The target is a periplasmic protein from Campylobacter concisus.

Target sequence: MNKIRFLVMLLFIVCSTYAKDINLTGFYKNEPCNISIEITKNTNKAKYFYKIVDNNQTKSQGYISSIKSNGEGEFYIKFKKIDGMYENGSIVIQNYGNSMNEYNHFEDCDSKYLKFDK

Starting nanobody, numbered sequentially along the chain: QVQLQESGGGLVQAGGSLRLSCAVSGSVFLIADAGWYRQAPGKQREFVASIDFFRSTKYRDSVKGRFTISRDNAKNTVYLQMNSLKPEDTAVYYCNAYVMPRGASTADEPYWGQGTQVTVSS

Backbone model:
Amino acid sequence: MNKIRFLVMLLFIVCSTYAKDINLTGFYKNEPCNISIEITKNTNKAKYFYKIVDNNQTKSQGYISSIKSNGEGEFYIKFKKIDGMYENGSIVIQNYGNSMNEYNHFEDCDSKYLKFDK
Amino acid sequence: QVQLQESGGGLVQAGGSLRLSCAVSGSVFLIADAGWYRQAPGKQREFVASIDFFRSTKYRDSVKGRFTISRDNAKNTVYLQMNSLKPEDTAVYYCNAYVMPRGASTADEPYWGQGTQVTVSS
Repeated sequence: MNKIRFLVMLLFIVCSTYAKDINLTGFYKNEPCNISIEITKNTNKAKYFYKIVDNNQTKSQGYISSIKSNGEGEFYIKFKKIDGMYENGSIVIQNYGNSMNEYNHFEDCDSKYLKFDK
Repeated sequence: QVQLQESGGGLVQAGGSLRLSCAVSGSVFLIADAGWYRQAPGKQREFVASIDFFRSTKYRDSVKGRFTISRDNAKNTVYLQMNSLKPEDTAVYYCNAYVMPRGASTADEPYWGQGTQVTVSS
């Protein structure tokens, strides 16, 4: 067995094991802007349902369509049009983009990045 | 307590290469967006390159194909690989980044480094 092929197989095994340990379920809160993200596991398995509430009104909800690892224990999560950065039990959301797109996902919140903690 | 420090600048002949580093120190939860800007004497600071958390990149047209921005989140460091350098690339290079410090709930303004000089001789 070639040493190079063995090394590649080891890397795949490590990545798979690490990915299986992530559990996104929970209630995540940004206190300053009074925004919450609730993530639950759908009975169909392998899919998460999310609900984002902005000042007691549902802002967005649905299935998480994309969860991607960047290879360093950090995950991209897509809540429809809202991008999330998951690390170490918290979610950071980009509220608005560059200056040419002045759209705010959370209109009553002026911060560019919002951290949501359990 | 979060600080940004550039390094890797210097004097290089035209056609040469340099690699700039921007080390983010302090109590860092994560780095969201980061970028490189440059300012030559008597000119306005101008955008060079940016990279987001998901490694999507943008470049100033005049550096596309010659410069590559990258990031190593484990080391809290952002890089700018500069190849095929030209005298017009001579400037002080600044990094900036939106950094979420540990314990913070928002990040509203970027942090800036103090700059590193790049001089390209003909």

All structures and outcomes here come from computer prediction, and none from a binding experiment.

## Variant 1: F29W

Problem: What does enlarging Phe29, in the binder's CDR1, do?

Solution: F29W is predicted to bind far worse. Phe29 lies against target Glu87, Ser90, Val92 and Lys115. Tryptophan gives up Glu87, and binder Ala32 leaves target Met85. Despite gains around target Tyr113, the larger ring seems to fit poorly.

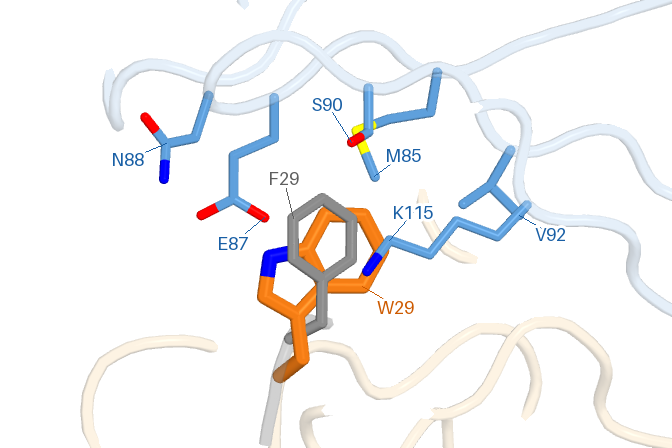
F29W near target Glu87, Ser90, Val92 and Lys115, with the old side chain gray, the new one orange and target residues blue. The close-ups each come from a single predicted structure, whose polar contacts are dashed; a bond that most other predictions lack is treated as absent in the text.

## Variant 2: L30F+R55G

Problem: How does a ring at CDR1 position 30 combine with glycine at CDR2 position 55?

Solution: L30F+R55G is a far poorer predicted binder, with no reliable placement. Leu30 touches target Met85 and Val92, while Arg55 hydrogen-bonds to the backbone of target Asn70, a bond glycine has no side chain to make. Either substitution could be responsible.

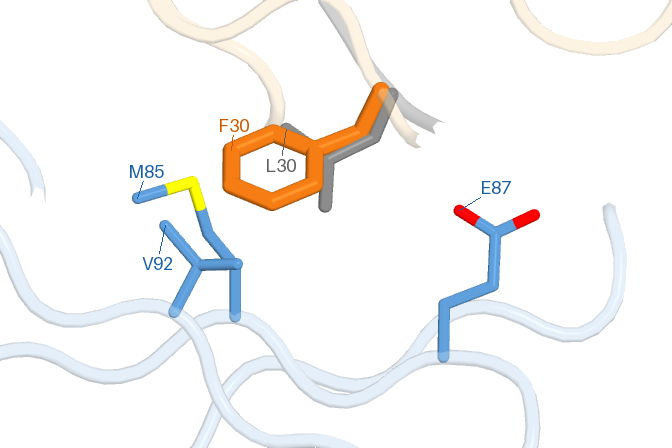
L30F, overlaid on the parent's pose, near target Met85 and Val92.

## Variant 3: A32V+R55G

Problem: What if R55G accompanies valine at CDR1 position 32?

Solution: With A32V+R55G the modelled interface deteriorates sharply. The binder shifts, Val32 keeps target Tyr113 but loses Met85, and Gly55 makes no stable contact. Binder Asp52 also approaches the like-charged target Asp83. R55G is a suspect again, but is not tested alone.

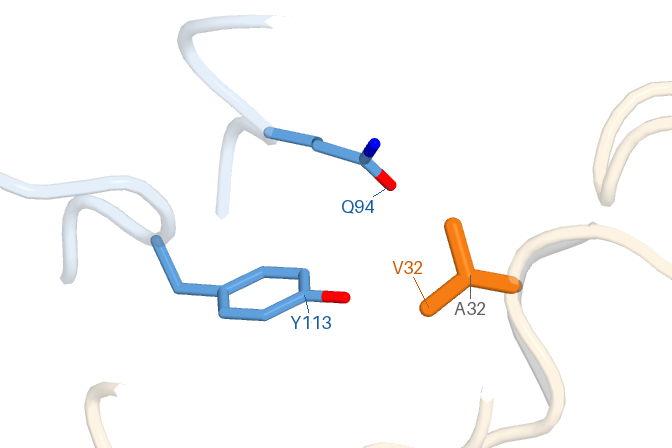
A32V near target Gln94 and Tyr113, with the parent overlaid on the new pose.

## Variant 4: F29V

Problem: How does a smaller hydrophobic residue fare at binder position 29?

Solution: F29V is predicted to bind far worse, and its position on the target is uncertain. Valine is probably too short to cover the patch from target Glu87 to Lys115 as phenylalanine does.

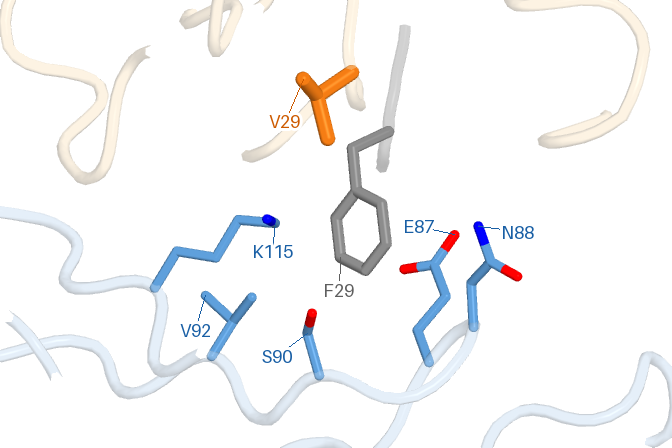
F29V near target Glu87, Ser90, Val92 and Lys115.

## Variant 5: L30E

Problem: What happens when binder Leu30 becomes acidic?

Solution: L30E is a much poorer predicted binder and has no dependable pose. A carboxylate is likely ill-suited to leucine's nonpolar partners, target Met85 and Val92, and nearby target Glu87 may repel it.

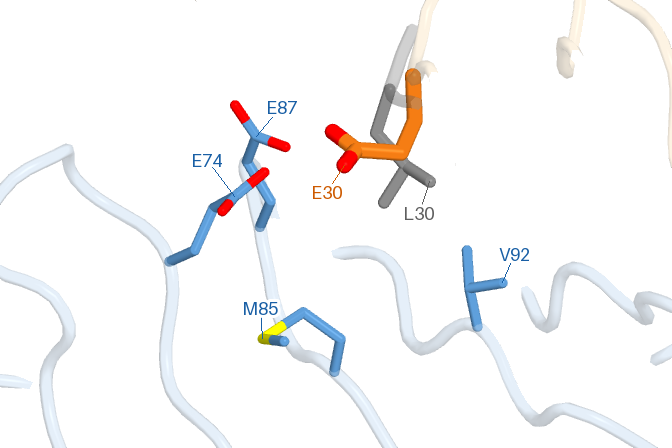
L30E near target Met85, Glu87 and Val92.

## Variant 6: M100S

Problem: What does serine do in place of CDR3 Met100?

Solution: The modelled interface deteriorates greatly with M100S, leaving no trustworthy arrangement. Methionine rests against target Tyr113 and Lys115, and small, polar serine presumably cannot supply that packing.

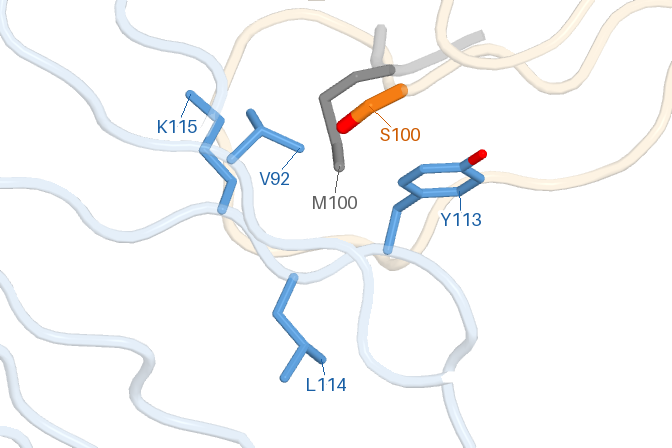
M100S, overlaid on the parent's pose, near target Tyr113 and Lys115.

## Variant 7: D33E

Problem: Does lengthening the acid at CDR1 position 33 matter?

Solution: D33E is predicted to bind better and becomes the parent sequence. Asp33 only hydrogen-bonds to target Tyr113. Glutamate keeps that bond, leans against the tyrosine and forms a salt bridge with target Lys112. The extra reach appears to outweigh binder Leu30 losing target Met85.

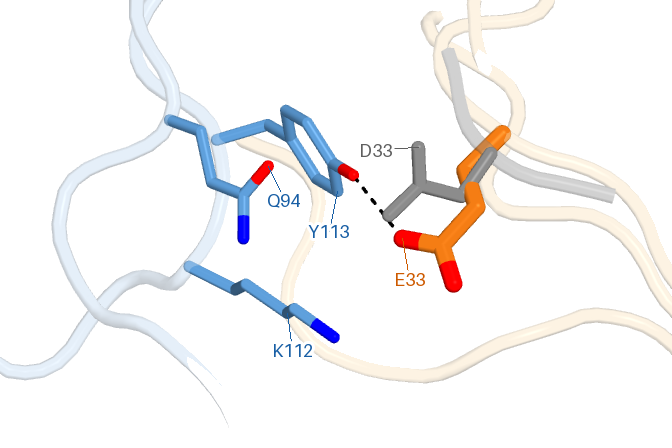
D33E near target Gln94, Lys112 and Tyr113.

## Variant 8: D108E

Problem: What does the same lengthening do at CDR3 position 108?

Solution: D108E is a poorer predicted binder. Both acids touch and hydrogen-bond to target Ser111, and binder Arg55 even gains a salt bridge with target Glu74. The contacts do not explain the decline.

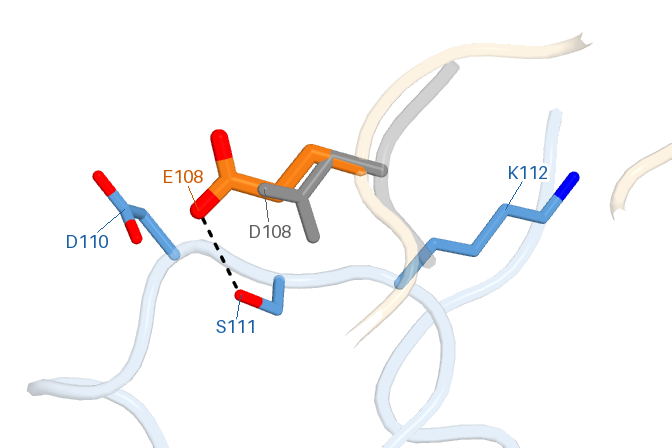
D108E near target Asp110, Ser111 and Lys112.

## Variant 9: F53P+T106A

Problem: How do proline at CDR2 position 53 and alanine at CDR3 position 106 fare together?

Solution: F53P+T106A is predicted to bind far worse. Phe53 touches target Glu74 and Met85, whereas proline trades Glu74 for Tyr113. Thr106 sits against target Ser111, which alanine only grazes. Backbone constraint from proline or thinner packing from alanine could be the cause.

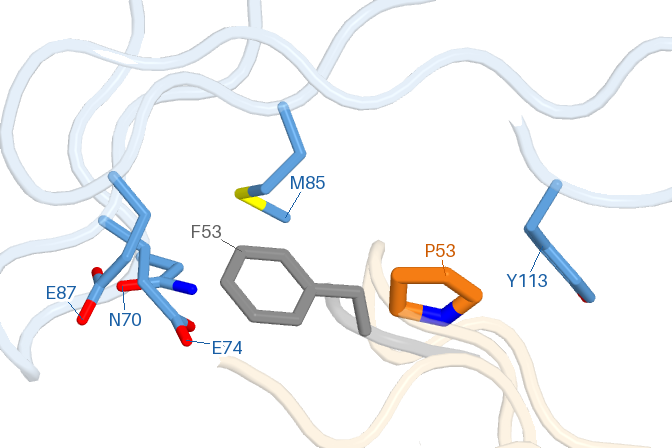
F53P near target Glu74, Met85 and Tyr113.

## Variant 10: E33R+F53M

Problem: What follows from reversing the charge at binder position 33 and placing methionine at 53?

Solution: The modelled interface improves, and E33R+F53M is carried into the parent sequence. Arg33 gives up the salt bridge to target Lys112 but hydrogen-bonds to target Gln94 and Tyr113. Met53 leaves target Glu74, keeps Met85 and reaches Val92 and Ile93, a nonpolar patch that plausibly suits a flexible hydrophobic chain. The backbone of binder Ala104 also gains a hydrogen bond to target Lys115. Neither substitution can be credited alone.

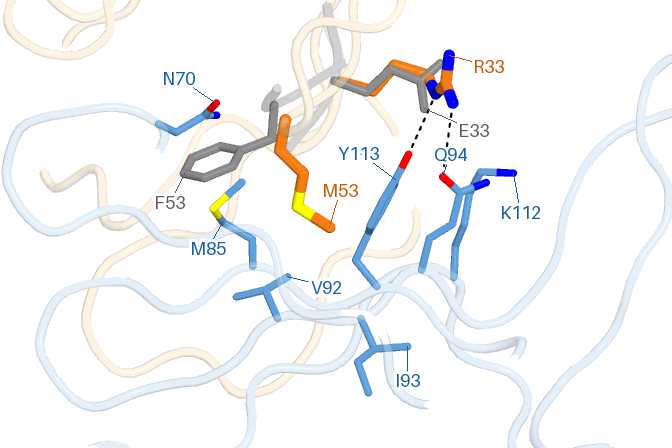
E33R+F53M near target Met85, Val92, Ile93, Gln94 and Tyr113.

## Variant 11: F29Q

Problem: How does a polar amide compare with binder Phe29?

Solution: F29Q is a poorer predicted binder. Glutamine touches and hydrogen-bonds to target Lys115 but abandons Glu87, Ser90 and Val92. The new bond apparently cannot replace the ring's broad coverage.

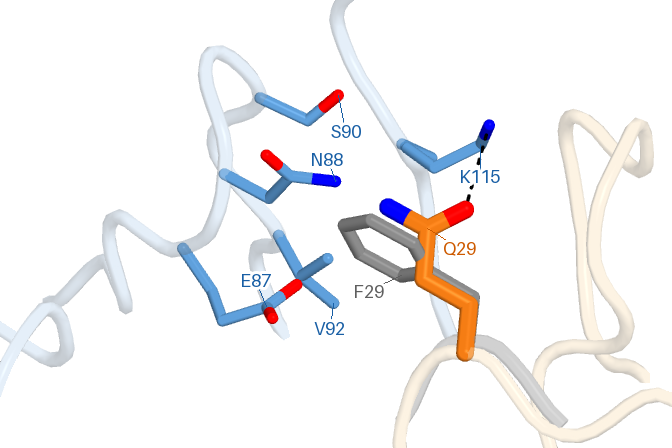
F29Q near target Glu87, Ser90, Val92 and Lys115.

## Variant 12: F54V+M100Y

Problem: What if the binder loses a ring at CDR2 position 54 and gains one at CDR3 position 100?

Solution: F54V+M100Y is predicted to bind much worse, and the model cannot place it with confidence. Phe54 spans target Tyr76, Asp83, Gly84 and Met85, probably beyond valine's reach. Tyrosine may also crowd Met100's site beside target Tyr113 and Lys115, and the effects cannot be separated.

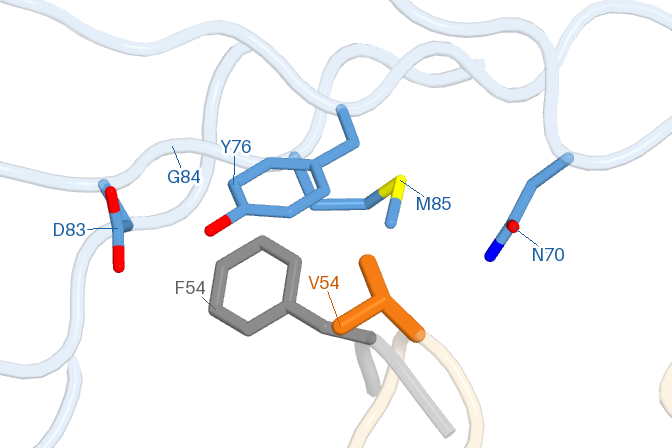
F54V, overlaid on the parent's pose, near target Tyr76, Asp83, Gly84 and Met85.

## Variant 13: A104D+S105G

Problem: How does CDR3 respond to aspartate at 104 and glycine at 105?

Solution: The modelled interface deteriorates severely with A104D+S105G, and no clear pose emerges. The backbone of both original residues hydrogen-bonds to target Lys115, and Ser105 also bonds to target Asn30 and touches Pro32. Glycine may loosen this segment, or aspartate may be repelled by target Asp117.

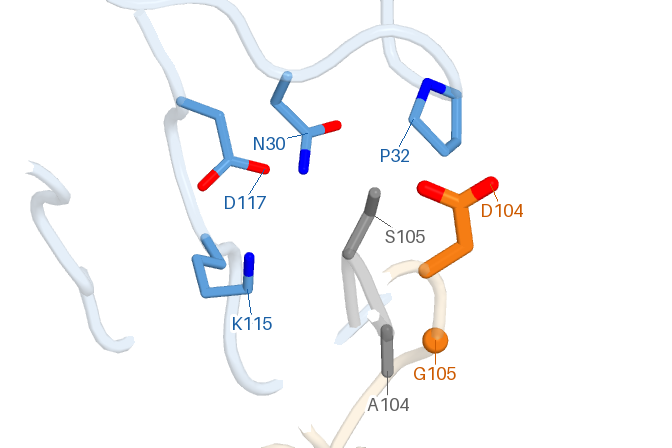
A104D+S105G, overlaid on the parent's pose, near target Asn30, Pro32, Lys115 and Asp117.

## Variant 14: F29W

Problem: How does F29W behave now that the binder carries Arg33 and Met53?

Solution: F29W is predicted to bind worse, though by less than before. Tryptophan keeps all of phenylalanine's partners this time, but binder Ala104 loses its backbone bond to target Lys115. In both backgrounds, the added bulk seems to disturb other contacts.

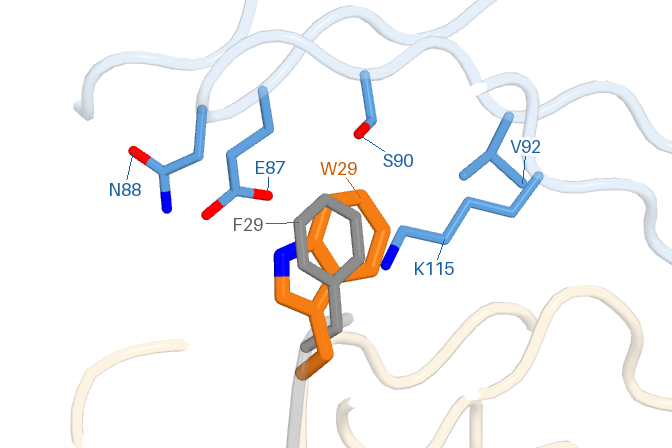
F29W near target Glu87, Ser90, Val92 and Lys115.

## Variant 15: T106R+A107V

Problem: What do larger side chains at CDR3 positions 106 and 107 do?

Solution: T106R+A107V is predicted to bind about as well as the parent sequence, which is retained. Arg106 adds target Pro32 to threonine's contact with Ser111. Val107 keeps alanine's backbone bond to target Tyr113 and adds one to Lys112, but loses its packing against the tyrosine. Gains and losses may cancel.

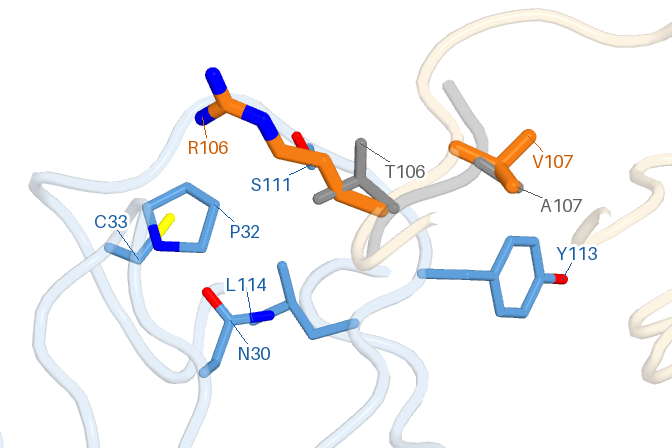
T106R+A107V near target Pro32, Ser111 and Tyr113.

## Variant 16: D108E

Problem: What does D108E do in the current parent sequence?

Solution: D108E is again a poorer predicted binder. Here Asp108 also hydrogen-bonds to the backbone of target Lys112, and glutamate loses that bond while keeping Ser111. The shorter acid may fit this loop better, although the lost bond cannot explain the earlier decline.

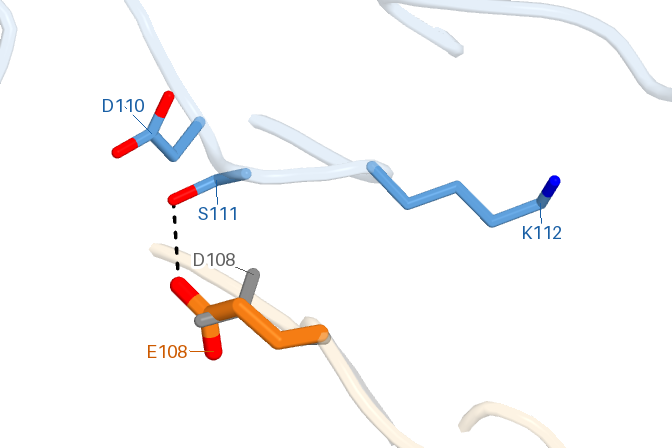
D108E near target Asp110, Ser111 and Lys112.

## Variant 17: D108V

Problem: How does a nonpolar residue fare at binder position 108?

Solution: D108V is predicted to bind far worse, with no well-defined complex. Valine's side chain cannot hydrogen-bond to target Ser111 or the Lys112 backbone, which probably removes an anchor for CDR3.

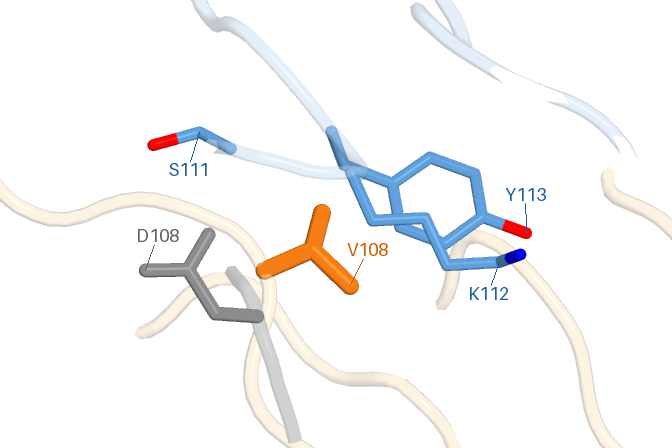
D108V, overlaid on the parent's pose, near target Ser111 and Lys112.

## Variant 18: A32L

Problem: What does leucine do in place of CDR1 Ala32?

Solution: A32L is a better predicted binder and becomes the parent sequence. Both residues touch only target Tyr113, so no new partner explains the gain. Leucine may cover the ring more fully. The earlier valine here came with R55G, so it does not show that bulk is unwelcome.

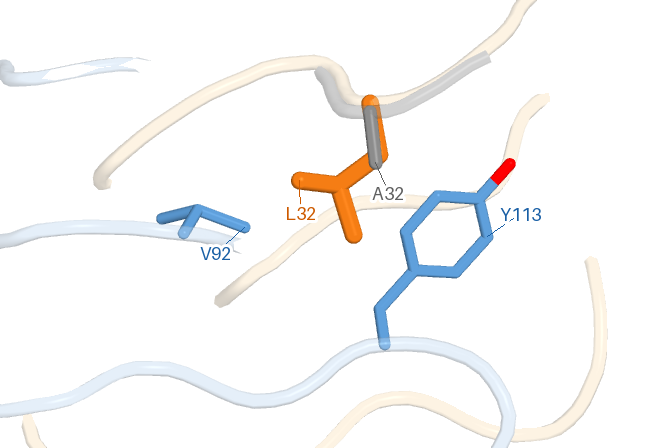
A32L near target Val92 and Tyr113.

## What the target asks of a binder

The best design overall carries A32L+D33R+F53M and is predicted to bind far better than the start, with a confidently modelled interface.

Final sequence: QVQLQESGGGLVQAGGSLRLSCAVSGSVFLILRAGWYRQAPGKQREFVASIDMFRSTKYRDSVKGRFTISRDNAKNTVYLQMNSLKPEDTAVYYCNAYVMPRGASTADEPYWGQGTQVTVSS

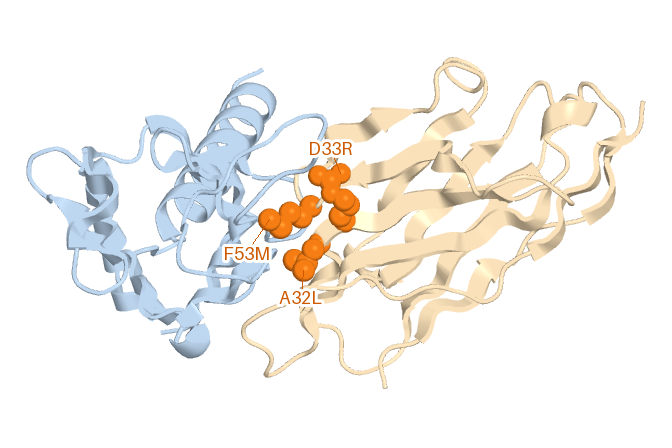
The final complex, with the target pale blue, the binder pale orange and side chains that differ from the start as orange spheres.

The predictions favor hydrophobic coverage of the target's strands. Binder Phe29 lies over target Glu87, Ser90 and Lys115, Met53 over Met85, Val92 and Ile93, and Phe54 over Tyr76 and Asp83 to Met85. Binder Leu32, Tyr98 and Met100 gather around target Tyr113. At binder position 33, glutamate is favored over aspartate. Arginine there is tested only with Met53 and shows no steady contact in the final model.

Polar anchors complete the modelled interface. Binder Arg55 and framework Asn73 engage target Glu74, the backbone of binder Ala104, Ser105 and Ala107 bonds to target Lys115 and Tyr113, and binder Asp108 holds target Ser111 and Lys112. Binder positions 106 and 107 tolerate larger residues together.

In the binder, the predictions argue against tryptophan, valine or glutamine at 29, glutamate at 30, serine at 100, and glutamate or valine at 108. Glycine at 55 or 105, proline at 53 and valine at 54 also warrant caution, though each fares poorly only in combination with another substitution.